Reviewing a minibinder against a bacterial nucleotidyltransferase

A phenylalanine at the start of a helix, with another right beside it, is the most distinctive residue of this site on a bacterial nucleotidyltransferase. All structures and binding effects described here come from computation rather than experiment.

Target sequence: MNNEIKIDIPHEKIAEFCKKNHIMKLSFFGSVLREDFGPDSDIDVLVDFIPGMGPGFFGLSHMELELSDIIGRKVDLRTPNELSRYFRDEVVSSARTEYAEG

Starting minibinder: NKLRRKMRKIFFKLFLRVIRRVGLDDRQARIAIKLFDRVFKRFLRSPNYRDFLRYVRFLEGDDDDDDDDDDDDVIESIIDELEDDLRSYFRARQ

The predicted pose of the binder on its target:
């Protein structure tokens, strides 16, 4: 079961972060789900916001900093629109959901 | 790498103009500046990146080829978008 996520996950703090920031769904993707994850790897995170609640560049940049502090590792926070269209469907389908509203 | 550093310098000048337009106090300006590199990284991933890159490369081409109409349109569009973004950011943190 744990071979999909390679770090300790502060579930309660992430849930508080998501509720505060109007995040509908937060998922991990990339190397944190694989065996090639290492001590210098960034934590790739995908977020979907409640419709109409998505922040701009400053808000997303702030959230990236805050989530990095919560997880204790450098986070690369992305929305679906910030993913390459060539890989977007693969990332979305393979991402491991940590938080979902409702 | 040299091109990225030049884009960063130009983008930072625009960023300072945005701060001035919004009218941030000293504390707010320091917060915005701390976010600069992350905002720049996201901007490079946005649709505006191609127009901005073209603008930066054009500036390197000729010394006197400063087309004010093209420069104004690209630069003002970027400034307007960043201004709206920055206003929304601080409004949400009231």
């Amino acid at each position: 079961m744990n071979n999909e996520i390679k770090i300790d996950i502060p579930h309660e703090k992430i849930a508080e972060f998501c509720k505060k920031n109007h995040i509908m769904k937060l998922s991990f993707f990339g190397s944190v789900l694989r065996e090639d994850f290492g001590p210098d790897s960034d934590i790739d995170v995908l977020v979907d916001f409640i419709p109409g609640m998505g922040p701009g560049f400053f808000g997303l940049s702030h959230m990236e900093l805050e989530l990095s502090d919560i997880i204790g590792r450098k986070v690369d926070l992305r929305t679906p629109n910030e993913l390459s269209r060539y890989f977007r469907d693969e990332v979305v389908s393979s991402a491991r959901t940590e938080y979902a509203e409702g | 790498n040299k091109l990225r550093r030049k884009m960063r310098k130009i983008f930072f000048k625009l960023f300072l103009r945005v701060i001035r337009r919004v009218g941030l106090d000293d504390r707010q300006a320091r917060i915005a500046i701390k976010l600069f590199d992350r905002v720049f990284k996201r901007f490079l991933r946005s649709p505006n990146y191609r127009d901005f890159l073209r603008y930066v490369r054009f500036l390197e081409g000729d010394d006197d080829d400063d087309d004010d109409d093209d420069d104004d349109d690209v630069i003002e569009s970027i400034i307007d978008e960043l201004e709206d973004d920055l206003r929304s950011y601080f409004r949400a943190r009231q």

The target's Phe57 and Phe58 lead into a helical surface that includes Ser61, His62 and Leu65, beside the charged Glu64, Asp76, Arg78 and Glu82. The 94-residue binder meets it mainly through its second and fourth helices. Each step alters the template, meaning the best design so far, and is compared with it. All substitutions are in the binder.

Step 1. Val39Ala, in the second helix, is predicted to be deleterious. Alanine keeps valine's contacts with target Phe57 and Phe58 and the backbone hydrogen bond to Ser61, but probably fills the space less well. Binder Arg45 also loses its salt bridge to target Asp76. The template stays.

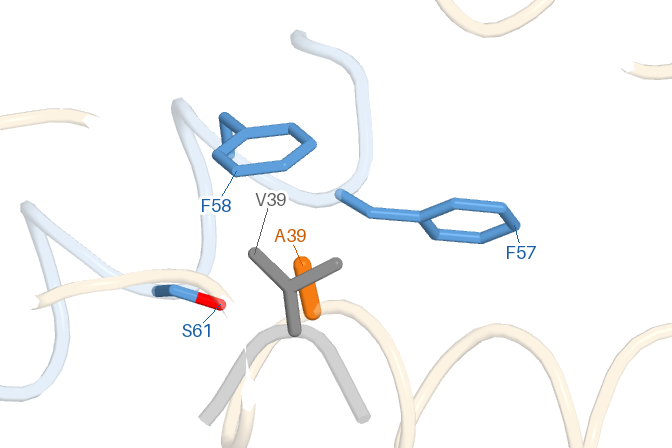
Val39Ala beside target Phe57, Phe58 and Ser61, with the old side chain gray, the new one orange and target residues blue. Here and below, any dashes link polar atoms that lie close in one sampled model; the discussion ignores those that don't recur across predictions.

Step 2. Asp85Glu, in the fourth helix, is computed to be unfavorable and is dropped. Aspartate hydrogen-bonds to the backbone of target Phe57 and Phe58, a typical way to cap the start of a helix. Glutamate keeps only the Phe57 bond, and binder Arg45 loses its salt bridge to target Glu82. Either loss may contribute.

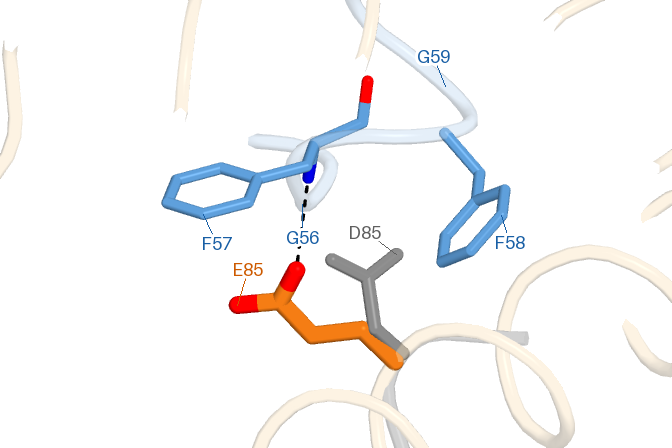
Asp85Glu with target Gly56, Phe57, Phe58 and Gly59.

Step 3. With Arg38Leu, the design is expected to be a stronger binder. Both side chains reach from the second helix to target Ser61 and Leu65. Arginine forms no salt bridge here, so a compact hydrocarbon plausibly suits the surface better. Binder Leu82 also gains contact with target Phe57. This design becomes the template.

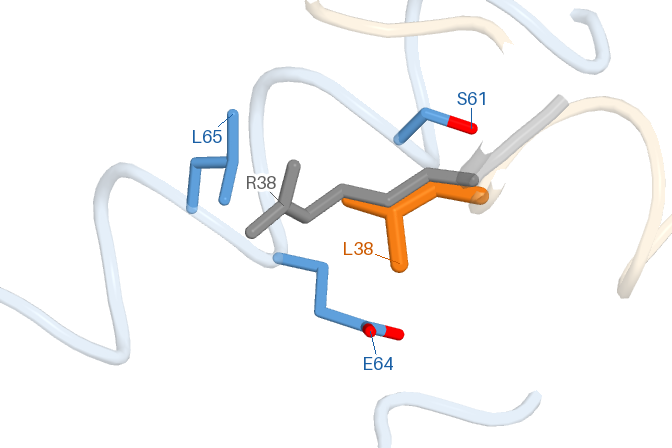
Arg38Leu near target Ser61, Glu64 and Leu65.

Step 4. Leu35Tyr and Phe43Leu, both in the second helix, are together predicted to be strongly deleterious. Tyrosine trades leucine's contact with target Ser61 for Phe58, Leu65 and a hydrogen bond to His62, while position 43 still meets Phe57. Binder Phe15 and Leu82 lose touch with the target phenylalanines, and Val39 loses its bond to target Ser61, suggesting a disturbed fit. Neither substitution is kept.

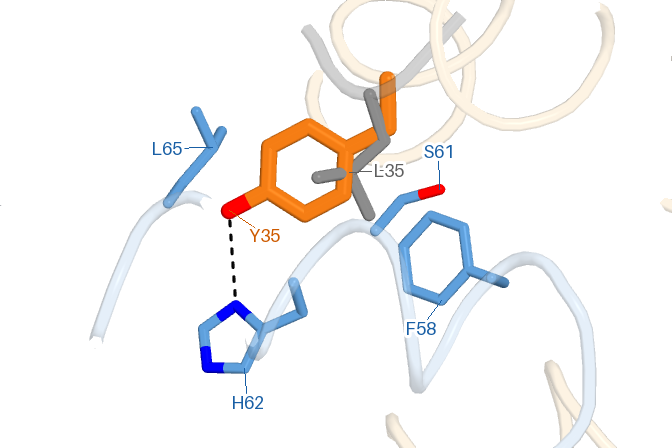
Leu35Tyr among target Phe58, Ser61, His62 and Leu65.

Step 5. Combining Arg45Gln with Tyr89Thr is computed to be highly unfavorable. Arg45, in the second helix, forms salt bridges with target Asp76 and Glu82, whereas glutamine finds no lasting partner. In the fourth helix, threonine still touches target Phe58, Gly59 and His62 but lacks tyrosine's hydrogen bond to His62. The blame cannot be divided, and both are discarded.

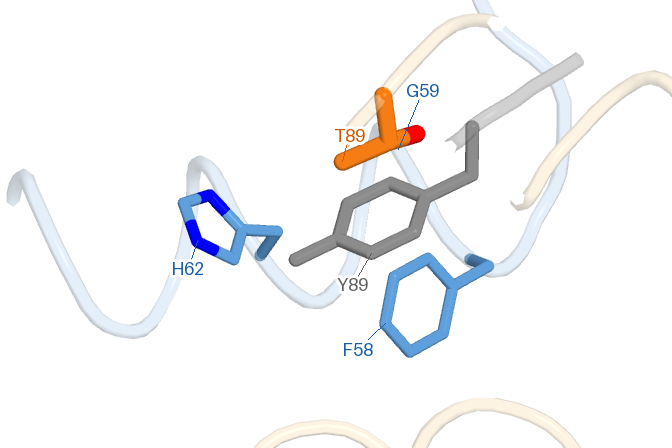
Tyr89Thr facing target Phe58, Gly59 and His62.

Step 6. Lys41His with Arg42Ile is expected to give a much weaker binder. Along the second helix, Lys41 pairs with target Glu64 and Asp76, while Arg42 pairs with Glu64 and Glu82 and bonds to the Leu77 backbone. His41 only grazes target Asp76, and Ile42 rests against Phe57, Leu60 and Ser61 without polar bonds. Stripping partners from the acidic patch is the likely cost. The template is unchanged.

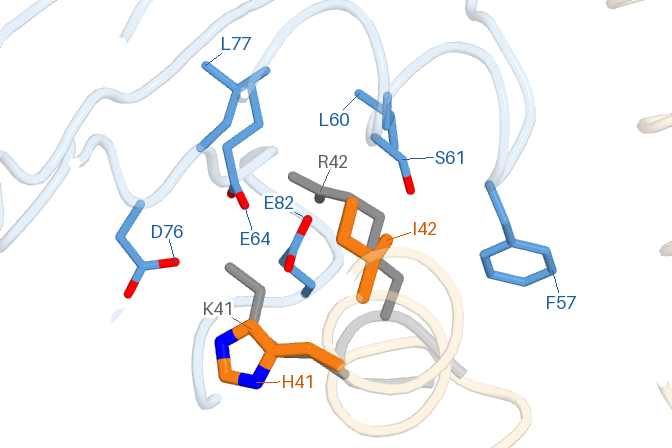
Arg42Ile and Lys41His with target Phe57, Leu60, Ser61, Glu64, Asp76, Leu77 and Glu82.

Step 7. Phe43Leu alone is predicted to be neutral. Leucine takes over the contact with target Phe57, so an aromatic ring seems unnecessary, even though binder Val39 and Arg45 lose polar interactions. The template retains phenylalanine.

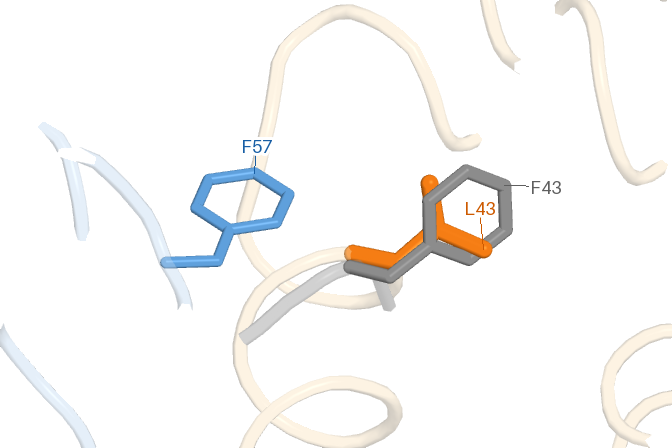
Phe43Leu next to target Phe57.

Step 8. On its own, Leu35Tyr is computed to be unfavorable and is set aside. Tyrosine keeps the contact with target Ser61, adds Phe58 and Leu65, and hydrogen-bonds to His62. Yet binder Val39 again loses its bond to target Ser61, and Leu82 its contact with target Phe57, so the ring may be too bulky. It probably accounts for part of the larger predicted loss in step 4.

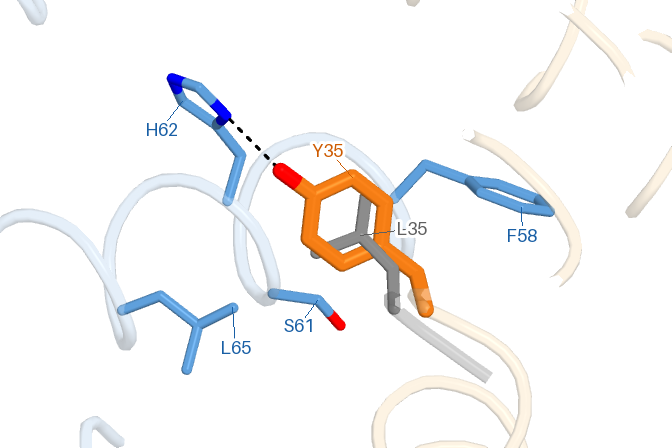
Leu35Tyr against target Phe58, Ser61, His62 and Leu65.

Step 9. Val39Ala, now in the Leu38 template, is expected to make a weaker binder again. Its own target partners are unchanged, but binder Lys41 loses its salt bridges to target Glu64 and Asp76, and Arg45 its bridge to Asp76. Valine may help seat the helix beside the acidic patch, and it stays.

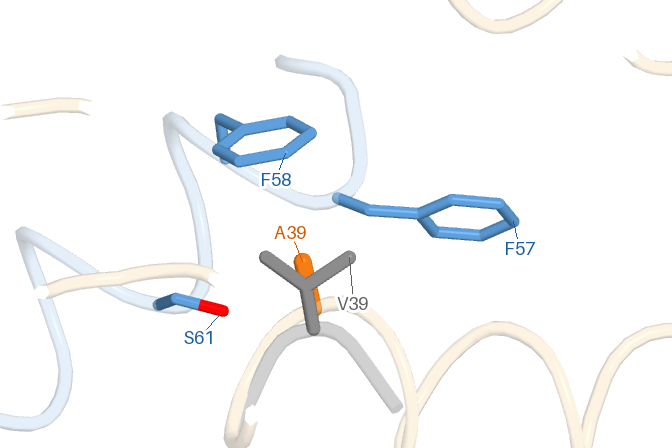
Val39Ala with target Phe57, Phe58 and Ser61.

Step 10. Arg42His with the binder's own Phe58Tyr is predicted to be beneficial. Histidine replaces arginine's salt bridges to target Glu64 and Glu82 with hydrogen bonds and stays against Leu60, giving up Phe57 and the Leu77 backbone. Unlike isoleucine, it still offers the acids a polar partner. Binder Leu38 gains a backbone hydrogen bond to target Ser61. Binder position 58, in the third helix, has no persistent target contact before or after, but an indirect effect cannot be excluded. Both substitutions enter the template.

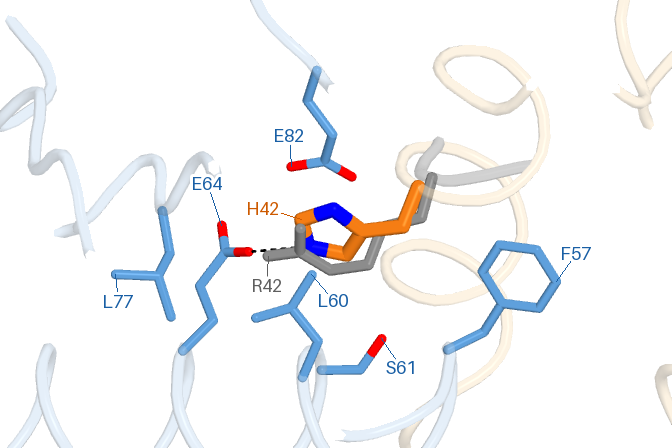
Arg42His among target Phe57, Leu60, Ser61, Glu64, Leu77 and Glu82.

Step 11. The pair Val39Leu and Phe43His is computed to be unfavorable. Each keeps its predecessor's target partners, but binder Phe15 loses target Phe58 and binder Leu82 loses target Phe57. Leucine may crowd the phenylalanines, or histidine may be too polar beside them. Neither is carried forward.

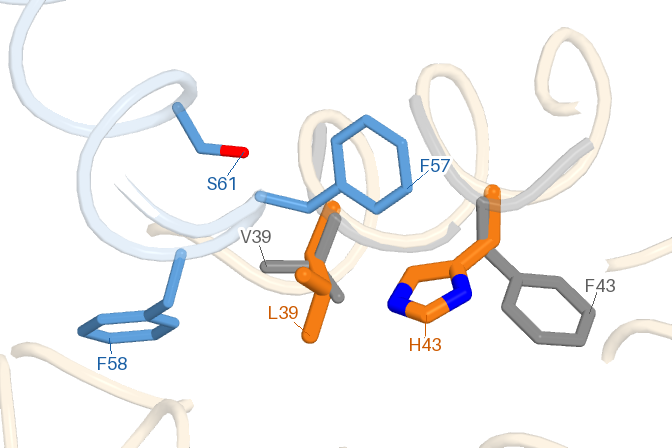
Val39Leu and Phe43His beside target Phe57, Phe58 and Ser61.

Step 12. A design carrying Leu82Thr and Asp85Ser is expected to be a weaker binder. In the fourth helix, position 82 shifts from target Phe57 to Phe58. Serine hydrogen-bonds to the backbone of both, but lacks aspartate's close fit against them. Thinner coverage of the rings may be responsible, through either substitution. The template stands.

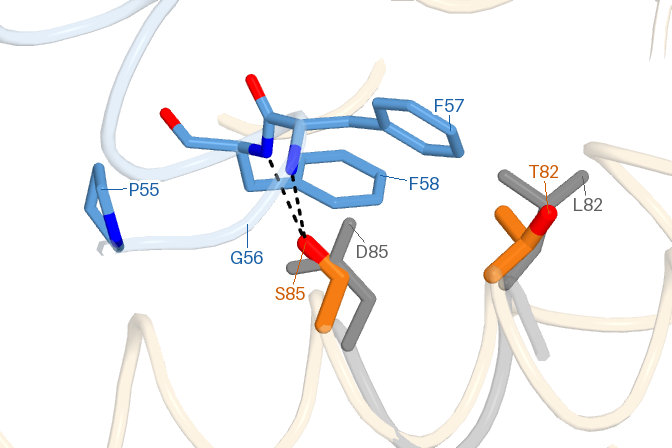
Asp85Ser and Leu82Thr near target Pro55, Gly56, Phe57 and Phe58.

Step 13. Phe43Tyr plus Glu81Leu is predicted to be neutral and is not adopted. Tyrosine preserves the contact with target Phe57, and leucine, in the fourth helix, settles against that ring where glutamate only brushed it. Binder Leu82 loses its own contact there, so one hydrophobic partner may simply replace another.

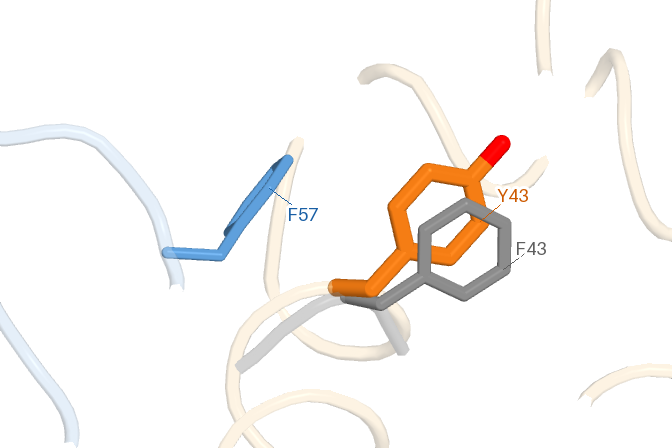
Phe43Tyr alongside target Phe57.

Step 14. Leu35Ala together with Tyr89Phe is predicted to be strongly deleterious. Leu35 in this template covers target Ser61, His62 and Leu65, a surface alanine hardly reaches. Phenylalanine still meets target Phe58 and His62, but loses Gly59 and has no hydroxyl to bond with His62. Both losses could matter, and both substitutions are rejected.

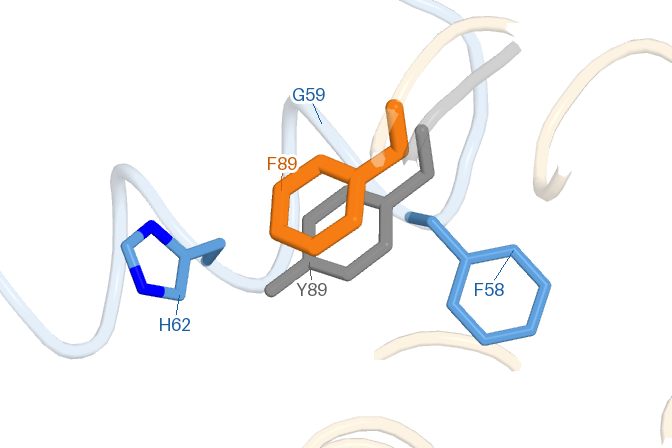
Tyr89Phe with target Phe58, Gly59 and His62.

Step 15. Asp85Gln is computed to make little difference, so aspartate remains. Glutamine keeps the contacts with target Gly56, Phe57 and Phe58 and the bond to the Phe57 backbone, the only one aspartate makes in this template. A negative charge thus appears dispensable, and length alone does not explain glutamate's result in the earlier template.

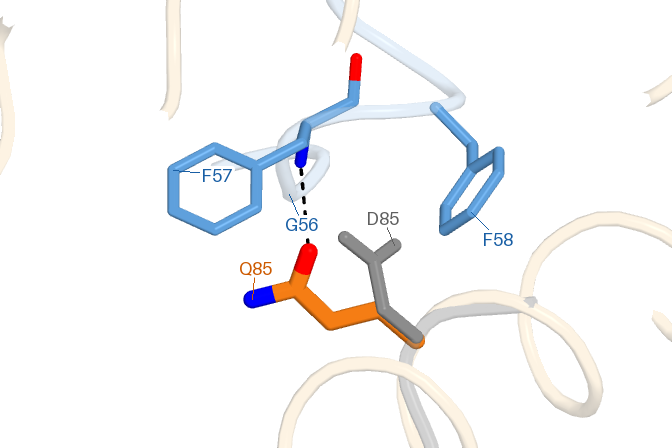
Asp85Gln at target Gly56, Phe57 and Phe58.

Step 16. Phe15Tyr with Leu35Thr is expected to yield a weaker binder. Position 15, in the first helix, goes from resting on target Phe58 to scarcely reaching it. Threonine gains target Phe58 and a hydrogen bond to His62 but leaves Ser61 and Leu65. Reduced hydrophobic contact at either position may be the cause. The template keeps its residues.

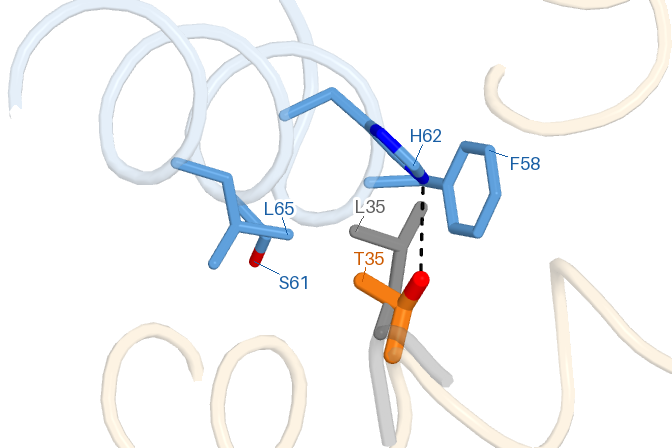
Leu35Thr near target Phe58, Ser61, His62 and Leu65.

Step 17. Leu38Met and Asn48Asp are jointly computed to be unfavorable and are left out. Methionine still touches target Ser61 and Leu65, but loses Glu64 and the backbone bond to Ser61. Position 48, in the third helix, only skims target Phe57 in either form. Leucine may fit better than a flexible chain, though the added charge could also contribute.

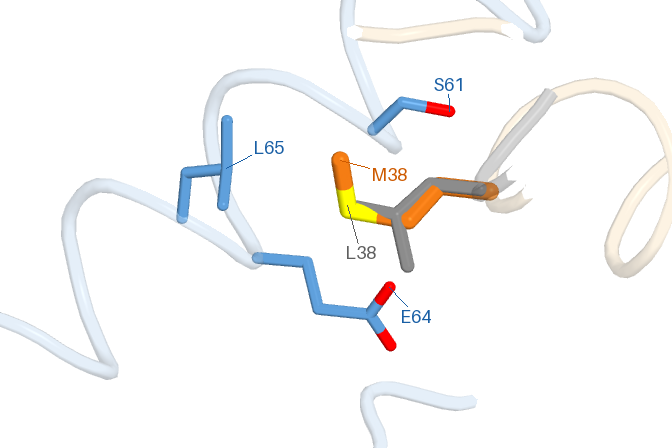
Leu38Met beside target Ser61, Glu64 and Leu65.

Step 18. Ala32Val with Leu82Val is predicted to be neutral. Val32, in the second helix, firms up alanine's marginal contact with target Phe58, while position 82 moves from target Phe57 to Phe58. Gains at one ring may offset the loss at the other, and the template is retained.

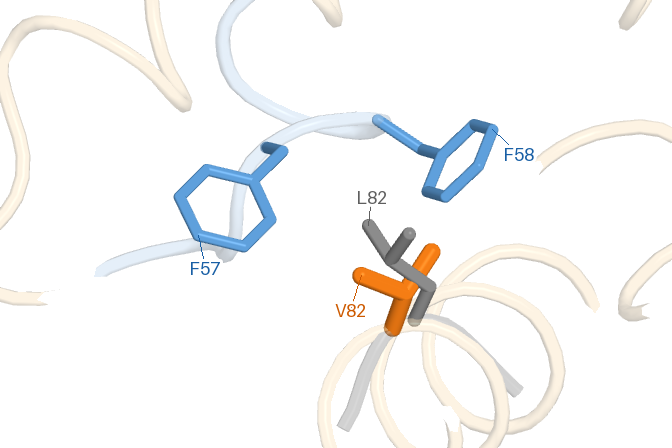
Leu82Val with target Phe57 and Phe58.

The best design is that of step 10, carrying Arg38Leu, Arg42His and Phe58Tyr. It is expected to be a stronger binder than the starting design, and its interface is predicted with confidence.

Final minibinder: NKLRRKMRKIFFKLFLRVIRRVGLDDRQARIAIKLFDLVFKHFLRSPNYRDFLRYVRYLEGDDDDDDDDDDDDVIESIIDELEDDLRSYFRARQ

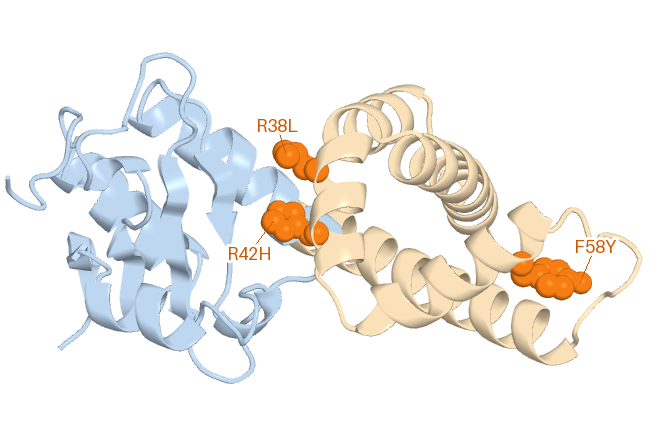
The final complex, with the target pale blue, the binder pale orange and side chains that differ from the start as orange spheres.

The predictions favor a close hydrophobic fit around target Phe57 and Phe58, supplied by binder Phe15, Val39, Phe43, Leu82 and Leu86. Valine is preferred at 39, while 43 tolerates leucine and apparently tyrosine. Along target Ser61 and Leu65, they favor leucine at binder positions 35 and 38.

Polar side chains belong where the target offers partners: binder Lys41, His42 and Arg45 facing the acidic patch, aspartate or glutamine at 85 bonding to the target backbone, and Tyr89 bonding to target His62. Support for positions 15, 41, 42, 45 and 89 comes only from paired substitutions, and Leu86 is untested.

The predictions argue against alanine at 39, tyrosine at 35, arginine at 38 and glutamate at 85, and, less directly, against shrinking Leu35 or removing polar partners from the target's acids and His62. New contacts bring no dependable predicted gain when neighboring ones are lost.